Biochemist: The target is an XRE family transcriptional regulator from Eubacteriales, possibly just one domain of it: MIELGEKLKALRTENHLRQDQVARLVNVEKSSISMYETGMRQPSYTTLVRLADVFNVTTDYLLGRKNSSPLDLSGLTAAEAEMINQLVASMTDKNRKLEELKR

The starting binder is this nanobody: QVQLQESGGGLVQPGGSLRLSCAASGFTFSEANMRWYRQAPGEEREFVAFIFKDGSAPNYADSVKGRFTISRDNGKNTLYLQMNSLKPEDTAVYFCVAQERYRPNSWGQGTQVTVSS

The predicted pose of the binder on its target:
Amino acid sequence: MIELGEKLKALRTENHLRQDQVARLVNVEKSSISMYETGMRQPSYTTLVRLADVFNVTTDYLLGRKNSSPLDLSGLTAAEAEMINQLVASMTDKNRKLEELKR
Amino acid sequence: QVQLQESGGGLVQPGGSLRLSCAASGFTFSEANMRWYRQAPGEEREFVAFIFKDGSAPNYADSVKGRFTISRDNGKNTLYLQMNSLKPEDTAVYFCVAQERYRPNSWGQGTQVTVSS
């Protein structure tokens, strides 16, 4: 995946890290980081998760999935998070019904 | 507005110890990975240490490994760097850096550490 490799290089460079430093953070060989960045090898599932954790992004972000701008609820209480989830569901349901009416 | 305030720097003799602190506010500290960087005059910024948001898996640059210890207290919104066996080459401005999800890194103002022979 060229998009994954480009994102990894950008994230590493933004954080002033060498490839060997990233490799240590995710417990792989330095050559593996080089191969991920050039697209010559894809990281395993577990390595992908570790890369996401090191750079504090989601795996969806690393994979370039659209509609992967998740609302960060981690700073909310459980009650607050539930209220936000209900609001999102209500708005989503309303939008779905409006689309059905346009048929 | 993210605020990172380093403290604990100063002048110390070779072989001495210092403990740096970084007080954080304006963001959810427990959701950010934290790092220490340093910069000597005329040099590029250098990675020193990393710690995950939950306090796990501390990691260090080779030049400080075994001498420096990164830690965090999420209850006090504070990042620490214990620096032992200090050498003249450790002389630099030390920066606390916060890496929040989907945001550019936030940098503190820095605290000067001087190790004089």

How does it sit on the target?

Structural biologist: Every structure and outcome here is computed rather than measured. Numbering runs sequentially along each chain, not by an antibody scheme.

The nanobody centres on two target segments, N15 to L17 and D53 to N56. In CDR1, its N33 hydrogen-bonds to the backbone of target D53 and V54, while its R35 bridges target N15 and the V54 backbone. In CDR3, its Q99 bonds to target N15 and N56. From CDR2, F50 rests on target L25, and F52 on target D53 and V54. The framework joins in too: Y37, F47 and W107 cover target N15 to L17, and binder D62 forms a salt bridge with target R24.

Biochemist: Each step edits the best design so far, beginning with this nanobody. What do N33→F and R35→N do to affinity?

Structural biologist: They reduce predicted affinity greatly. Phenylalanine cannot reproduce the bonds from N33 to the target backbone, and asparagine probably lacks the reach of R35. The variant has no reliable pose, so this is inference from the old contacts.

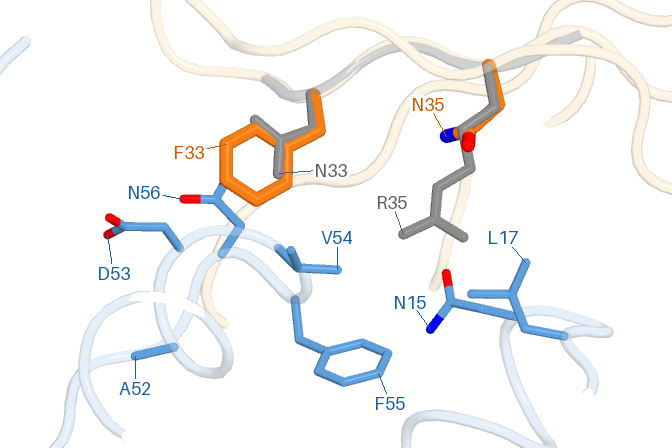
N33→F and R35→N are overlaid on the earlier pose, with old side chains gray, new ones orange, and target residues including N15, D53 and V54 blue. Only one of the repeated predictions is pictured each time, with dashes for its possible hydrogen bonds; some don't hold up in repeat predictions, and the text doesn't count them.

Biochemist: Is a variant with N33→L, R35→S and E100→Q worse at binding?

Structural biologist: Yes, it is predicted to be worse, and its placement is uncertain. Leucine has no polar side-chain group, and serine is likely too short to link target N15 and V54. E100, in CDR3, only grazes target N56 to begin with.

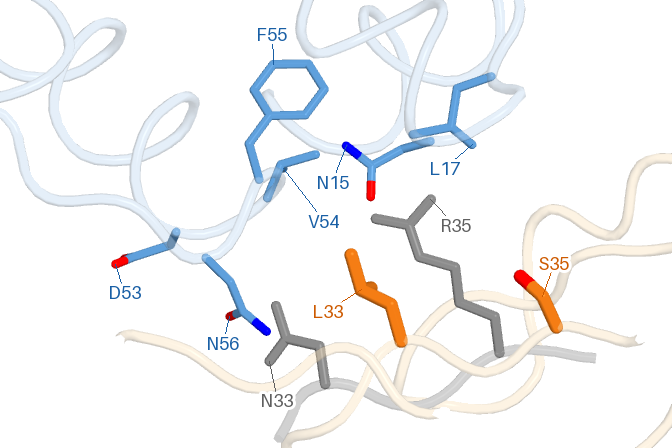
N33→L and R35→S are shown with target N15, D53 and V54.

Biochemist: With N33→K, N59→E and Q99→M, does the binder hold on any differently?

Structural biologist: Yes, its modelled hold is far weaker, with no dependable pose. Both amides that bond to the central target segments are replaced, and a charge arrives where N59 of CDR2 meets the hydrophobic target L25. Any of these could hurt.

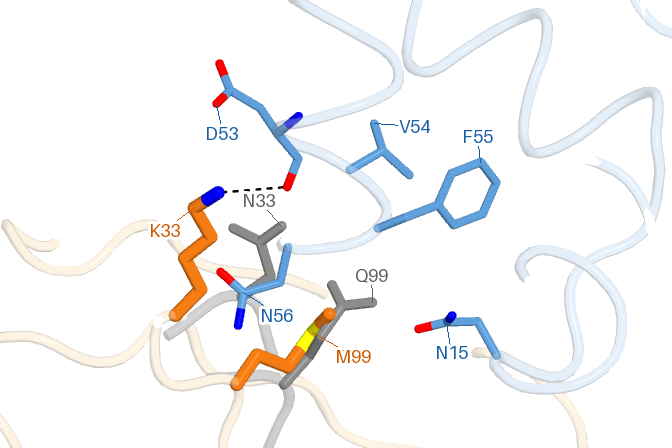
Q99→M and N33→K are shown with target N15 and D53 to N56.

Biochemist: True or false: N33→Q, R101→K and Y102→R would outperform the best design so far.

Structural biologist: False, the variant is predicted to underperform. Q33 keeps the bond to the target's D53 backbone but misses V54, suggesting that one extra methylene upsets the fit. In CDR3, K101 settles against target N56, but R102 only skims the surface, giving up the tyrosine's contact with target P70. Binder R35 also stops packing against target N15, and binder Q99 loses its bond there.

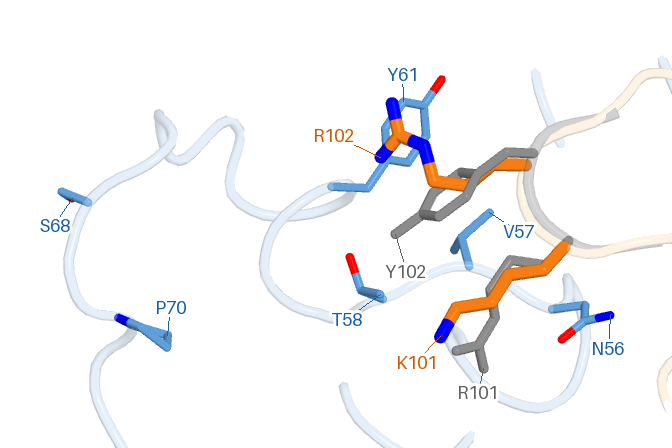
Y102→R and R101→K are shown with target N56, Y61 and P70.

Biochemist: Do Q99→Y, R101→N and Y102→H make it a weaker binder?

Structural biologist: Yes, far weaker in the prediction. Q99 fits against target F55 and N56, where a ring may be too bulky, but without a trustworthy pose the cause stays open.

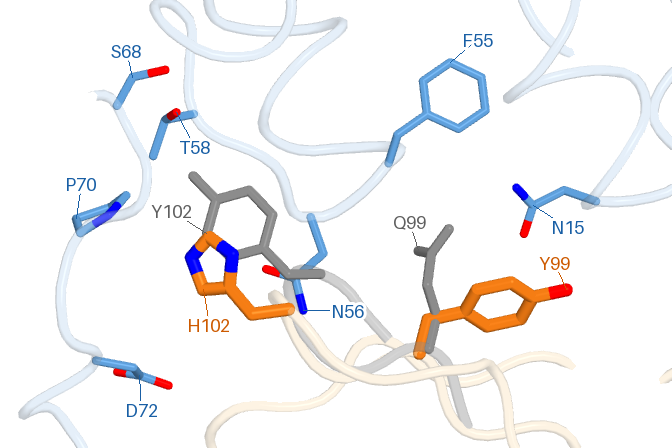
Q99→Y and Y102→H are overlaid on the earlier pose beside target F55, N56 and P70.

Biochemist: What happens to affinity with T28→H, Q99→F and Y102→T?

Structural biologist: Computed affinity falls sharply, and no clear pose emerges. T28, in CDR1, has no lasting target contact, so suspicion falls on another ring at binder position 99 and on losing the tyrosine against target P70.

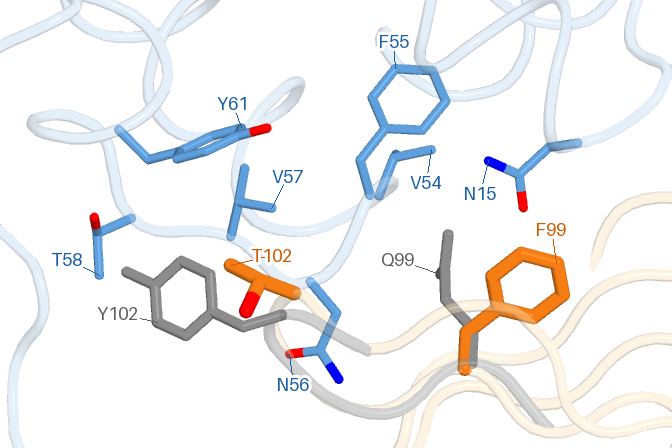
Q99→F and Y102→T are overlaid on the earlier pose beside target F55, N56 and Y61.

Biochemist: Is the variant with E100→R and N105→L worse at binding?

Structural biologist: No, it is predicted to be better, and both CDR3 edits carry forward. L105 trades a hydrogen bond to target N15 for packing against it, which may cost less in displaced water. R100 only brushes target N56, as the glutamate does, so the contacts reveal no role for the charge reversal. Neither edit can take the credit alone.

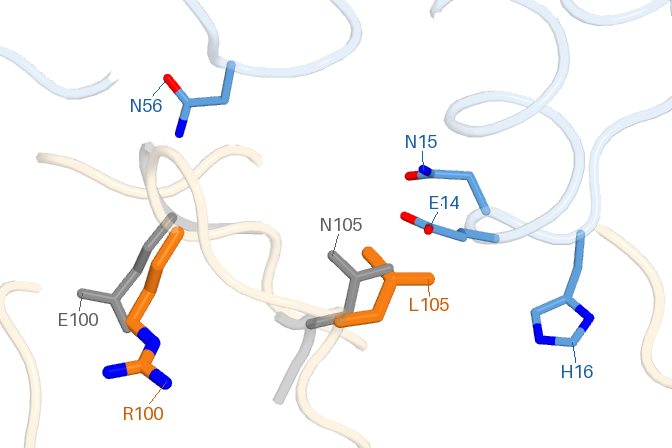
N105→L and E100→R are shown with target N15, H16 and N56.

Biochemist: If we add F52→Y and Q99→S to that design, does its hold change?

Structural biologist: Yes, its predicted grip loosens. Y52 keeps target D53 but loses V54. S99 retains the backbone hydrogen bond to target N56, yet seems too small to lie against target F55 and N56 as glutamine does. Binder N33 also loses its bond to target V54, and binder Y102 its contact with target S69.

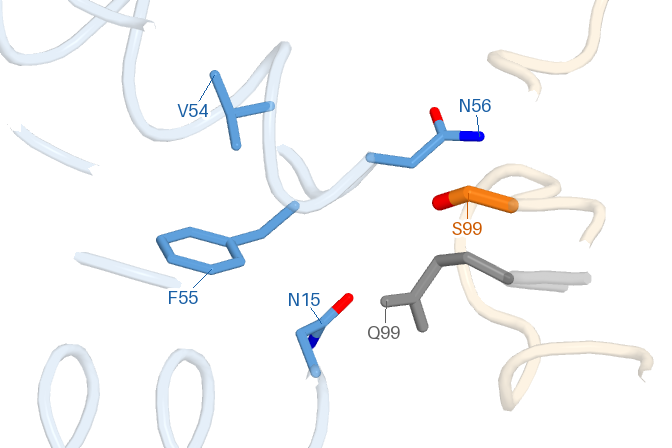
Q99→S is shown with target N15, V54, F55 and N56.

Biochemist: True or false: K53→Y, Q99→S and L105→N would beat the best design so far.

Structural biologist: False, the variant is expected to bind far worse and cannot be placed reliably. Binder K53, in CDR2, scarcely meets target N56. Shrinking residue 99 while removing the leucine against target N15 seems the likelier cost.

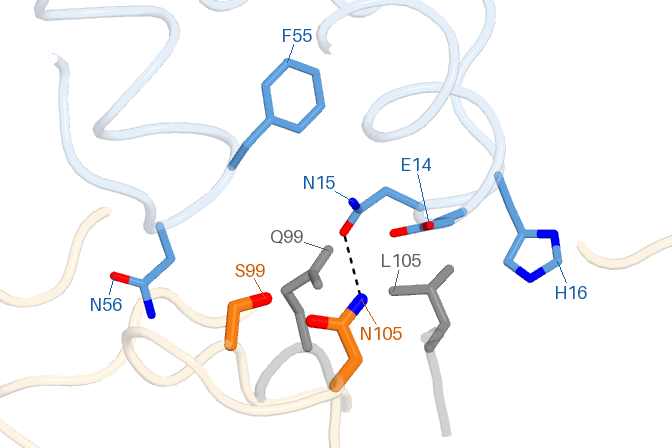
Q99→S and L105→N are shown with target N15, F55 and N56.

Biochemist: Do N33→F and F50→Y weaken binding?

Structural biologist: Yes, predicted binding is much weaker, with no settled pose. Binder position 33 again loses the amide that bonds to the target backbone, and a new hydroxyl may be unwelcome beside target L25.

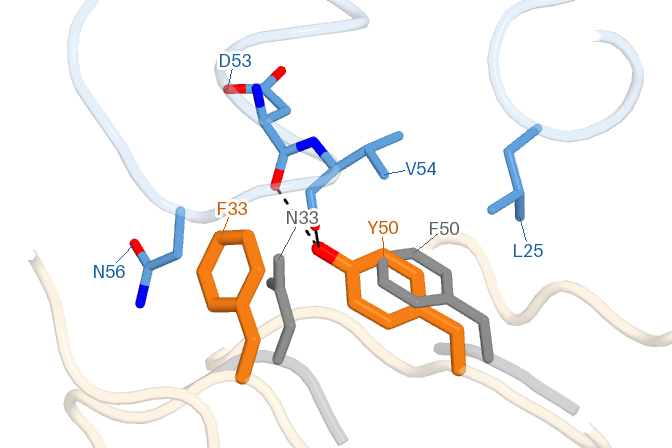
N33→F and F50→Y are shown with target L25, D53 and V54.

Biochemist: What do N33→A, F50→V and R101→Y do to affinity?

Structural biologist: They lower it in the prediction. A33 makes no steady contact, and V50 hardly reaches target L25. Binder F52 also comes off target D53 and V54, and binder E31 loses its backbone bond to target N56. Y101 adds packing against target P70, apparently too little to compensate.

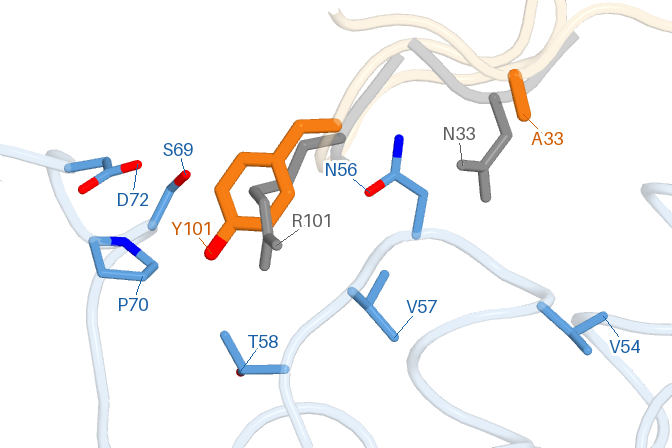
R101→Y and N33→A are shown with target V54, N56 and P70.

Biochemist: Is the variant with R100→Q and L105→S a poorer binder?

Structural biologist: Yes, it is modelled as poorer. S105 hydrogen-bonds to target N15 in place of the leucine's packing, Q100 remains marginal at target N56, and binder N59 loses contact with target R24. This hints that nonpolar contact suits position 105 better than a hydrogen bond, though the arginine goes too.

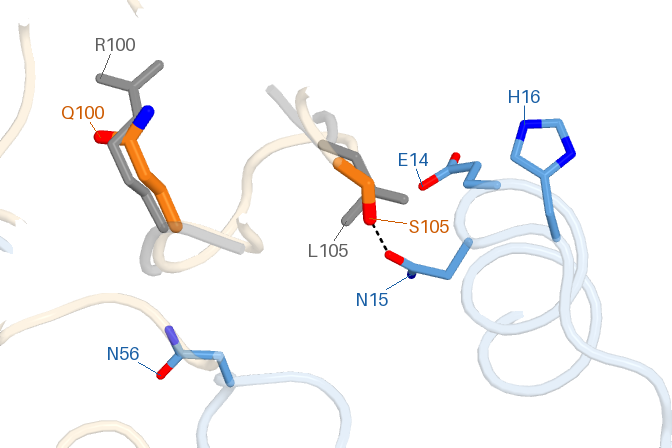
L105→S and R100→Q are shown with target N15, H16 and N56.

Biochemist: If we swap in Y102→K and L105→Q, does it hold on differently?

Structural biologist: Yes, it is predicted to lose much of its hold, and its pose is unresolved. In the best design so far, Y102 lies against target V57, Y61, S69 and P70 and bonds to target T58. A charged lysine probably suits that partly hydrophobic patch poorly, and position 105 turns polar again.

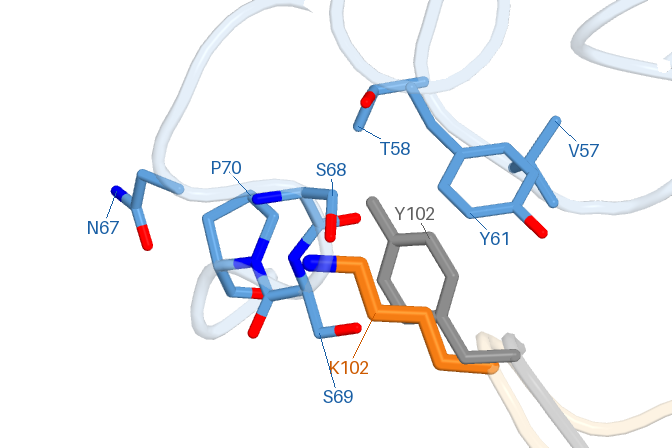
Y102→K is overlaid on the earlier pose beside target V57, T58, Y61 and P70.

Biochemist: True or false: E31→S, Q99→N and Y102→L would outperform the best design so far.

Structural biologist: True, by a large predicted margin, and all three carry forward. S31, in CDR1, keeps the backbone bond to target N56. N99 keeps its own, and exchanges glutamine's packing for a hydrogen bond to the target's F55 backbone. L102 gives up target T58 and P70, still covers V57, Y61 and S69, and pairs backbone to backbone with target N56. Binder R101 also gains a bond to the target's P70 backbone. Smaller side chains may let CDR3 seat more snugly, though this step cannot separate the edits.

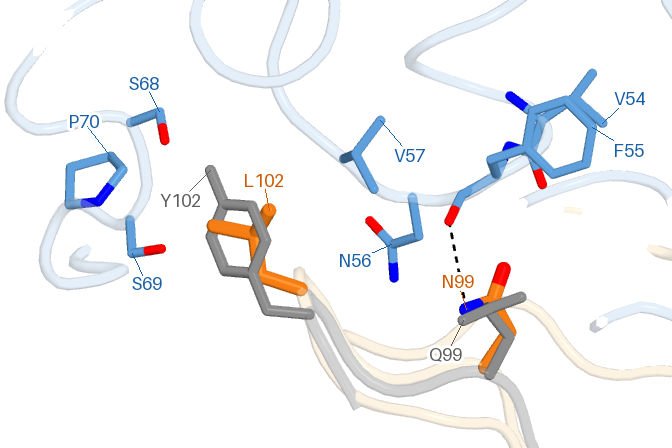
Y102→L and Q99→N are shown with target F55, N56, V57 and S69.

Biochemist: Do S31→R, N33→Y and R100→Q make that design a weaker binder?

Structural biologist: Yes, far weaker by prediction, with no convincing pose. Tyrosine is unlikely to fit where N33 meets the backbone of target D53 and V54, although the other edits may contribute.

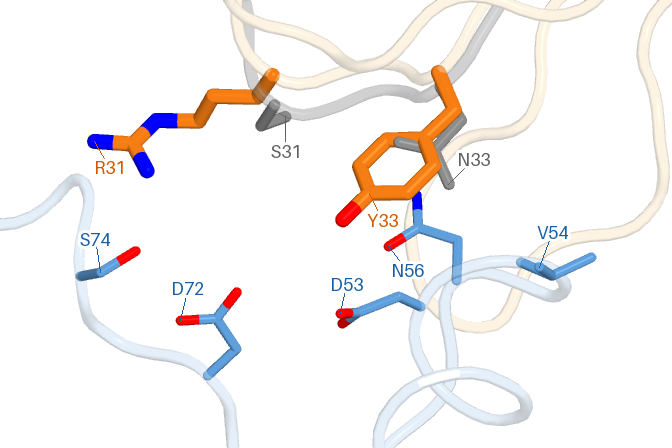
N33→Y and S31→R are shown with target D53, V54 and N56.

Biochemist: How do R35→L and R101→K affect affinity?

Structural biologist: They cut predicted affinity steeply. L35 has no stable contact, so the bridge between target N15 and V54 disappears, and binder Y37 stops packing against N15. K101 lies against target N56, abandoning the arginine's bond to target P70 and salt bridge with target D72. Keeping the positive charge does not preserve those contacts here, perhaps because they need arginine's broad, branched tip.

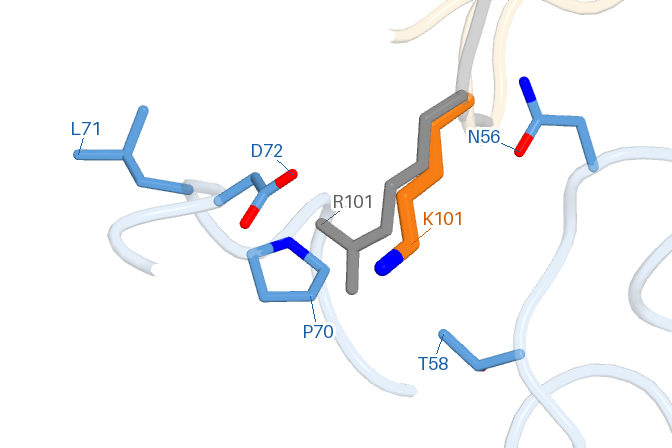
R101→K is shown with target N56, P70 and D72.

Biochemist: Does the variant with A32→Q and R35→T bind less well?

Structural biologist: Yes, it is predicted to bind much less well, and its position is uncertain. Threonine probably cannot span target N15 and V54. A32, in CDR1, only grazes target N56, but enlarging it could disturb its neighbour N33.

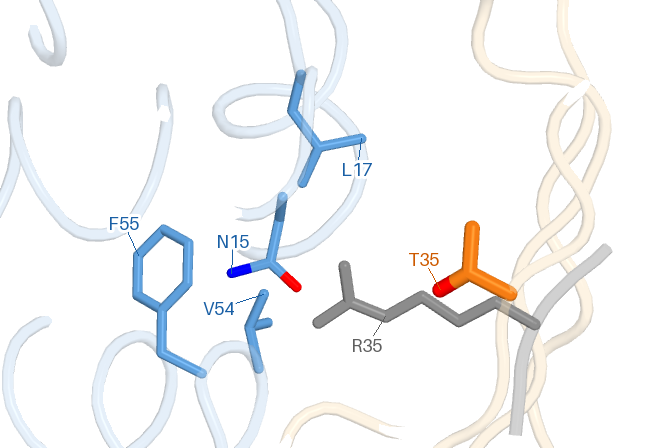
R35→T is shown with target N15, L17, V54 and F55.

Biochemist: With L102→Y and L105→N, is the hold any different?

Structural biologist: Yes, the computed hold is far weaker. Y102 regains target T58 and P70, and N105 bonds to target N15 again, but residue 102 loses its backbone pairing with target N56. The bonds from binder N99 and R101 to the backbone of target F55 and P70 also vanish. Relief of a like-charge approach between binder D62 and target D20 evidently does not compensate. The leucines may help CDR3 line up along the target backbone.

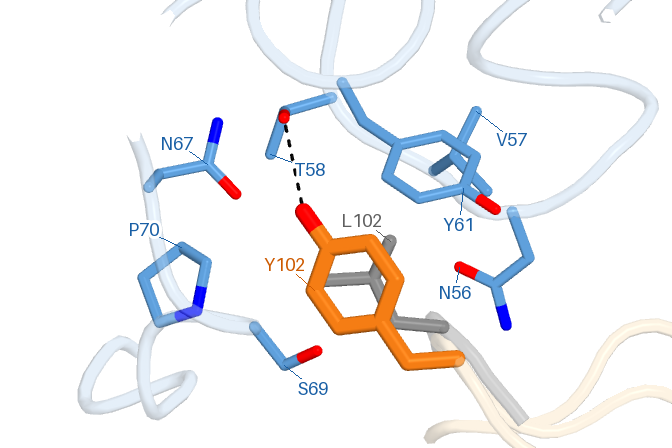
L102→Y is shown with target N56, V57, T58, Y61 and P70.

Biochemist: Which design is best overall?

Structural biologist: The one carrying E31→S, Q99→N, E100→R, Y102→L and N105→L. It is predicted to bind far better than the start, with a confidently modelled interface.

Its sequence is: QVQLQESGGGLVQPGGSLRLSCAASGFTFSSANMRWYRQAPGEEREFVAFIFKDGSAPNYADSVKGRFTISRDNGKNTLYLQMNSLKPEDTAVYFCVANRRLRPLSWGQGTQVTVSS

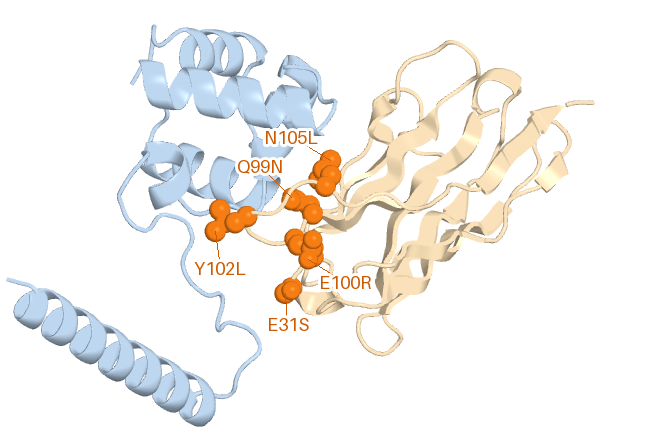
The whole final complex has the target in pale blue, the binder in pale orange, and side chains that differ from the start as orange spheres.

Biochemist: So what does this target want from a binder?

Structural biologist: The predictions favor hydrogen bonds along the target's D53 to N56 stretch, especially to its backbone. That means asparagine at binder positions 33 and 99, and arginine at 35 to reach across to target N15. They also favor arginine at 101 for target P70 and D72, leucine at 102 against target V57 and Y61, and leucine at 105 against target N15. Around these, binder Y37, F47, F50, F52 and W107 supply aromatic packing, and binder D62 pairs with target R24.

They disfavor replacing binder N33 or R35, putting a ring, methionine or serine at 99, a positive or small polar side chain at 102, or a polar one at 105. Every step combines edits, so each preference is an inference, but together they point to polar groups of just the right reach, flanked by compact nonpolar packing.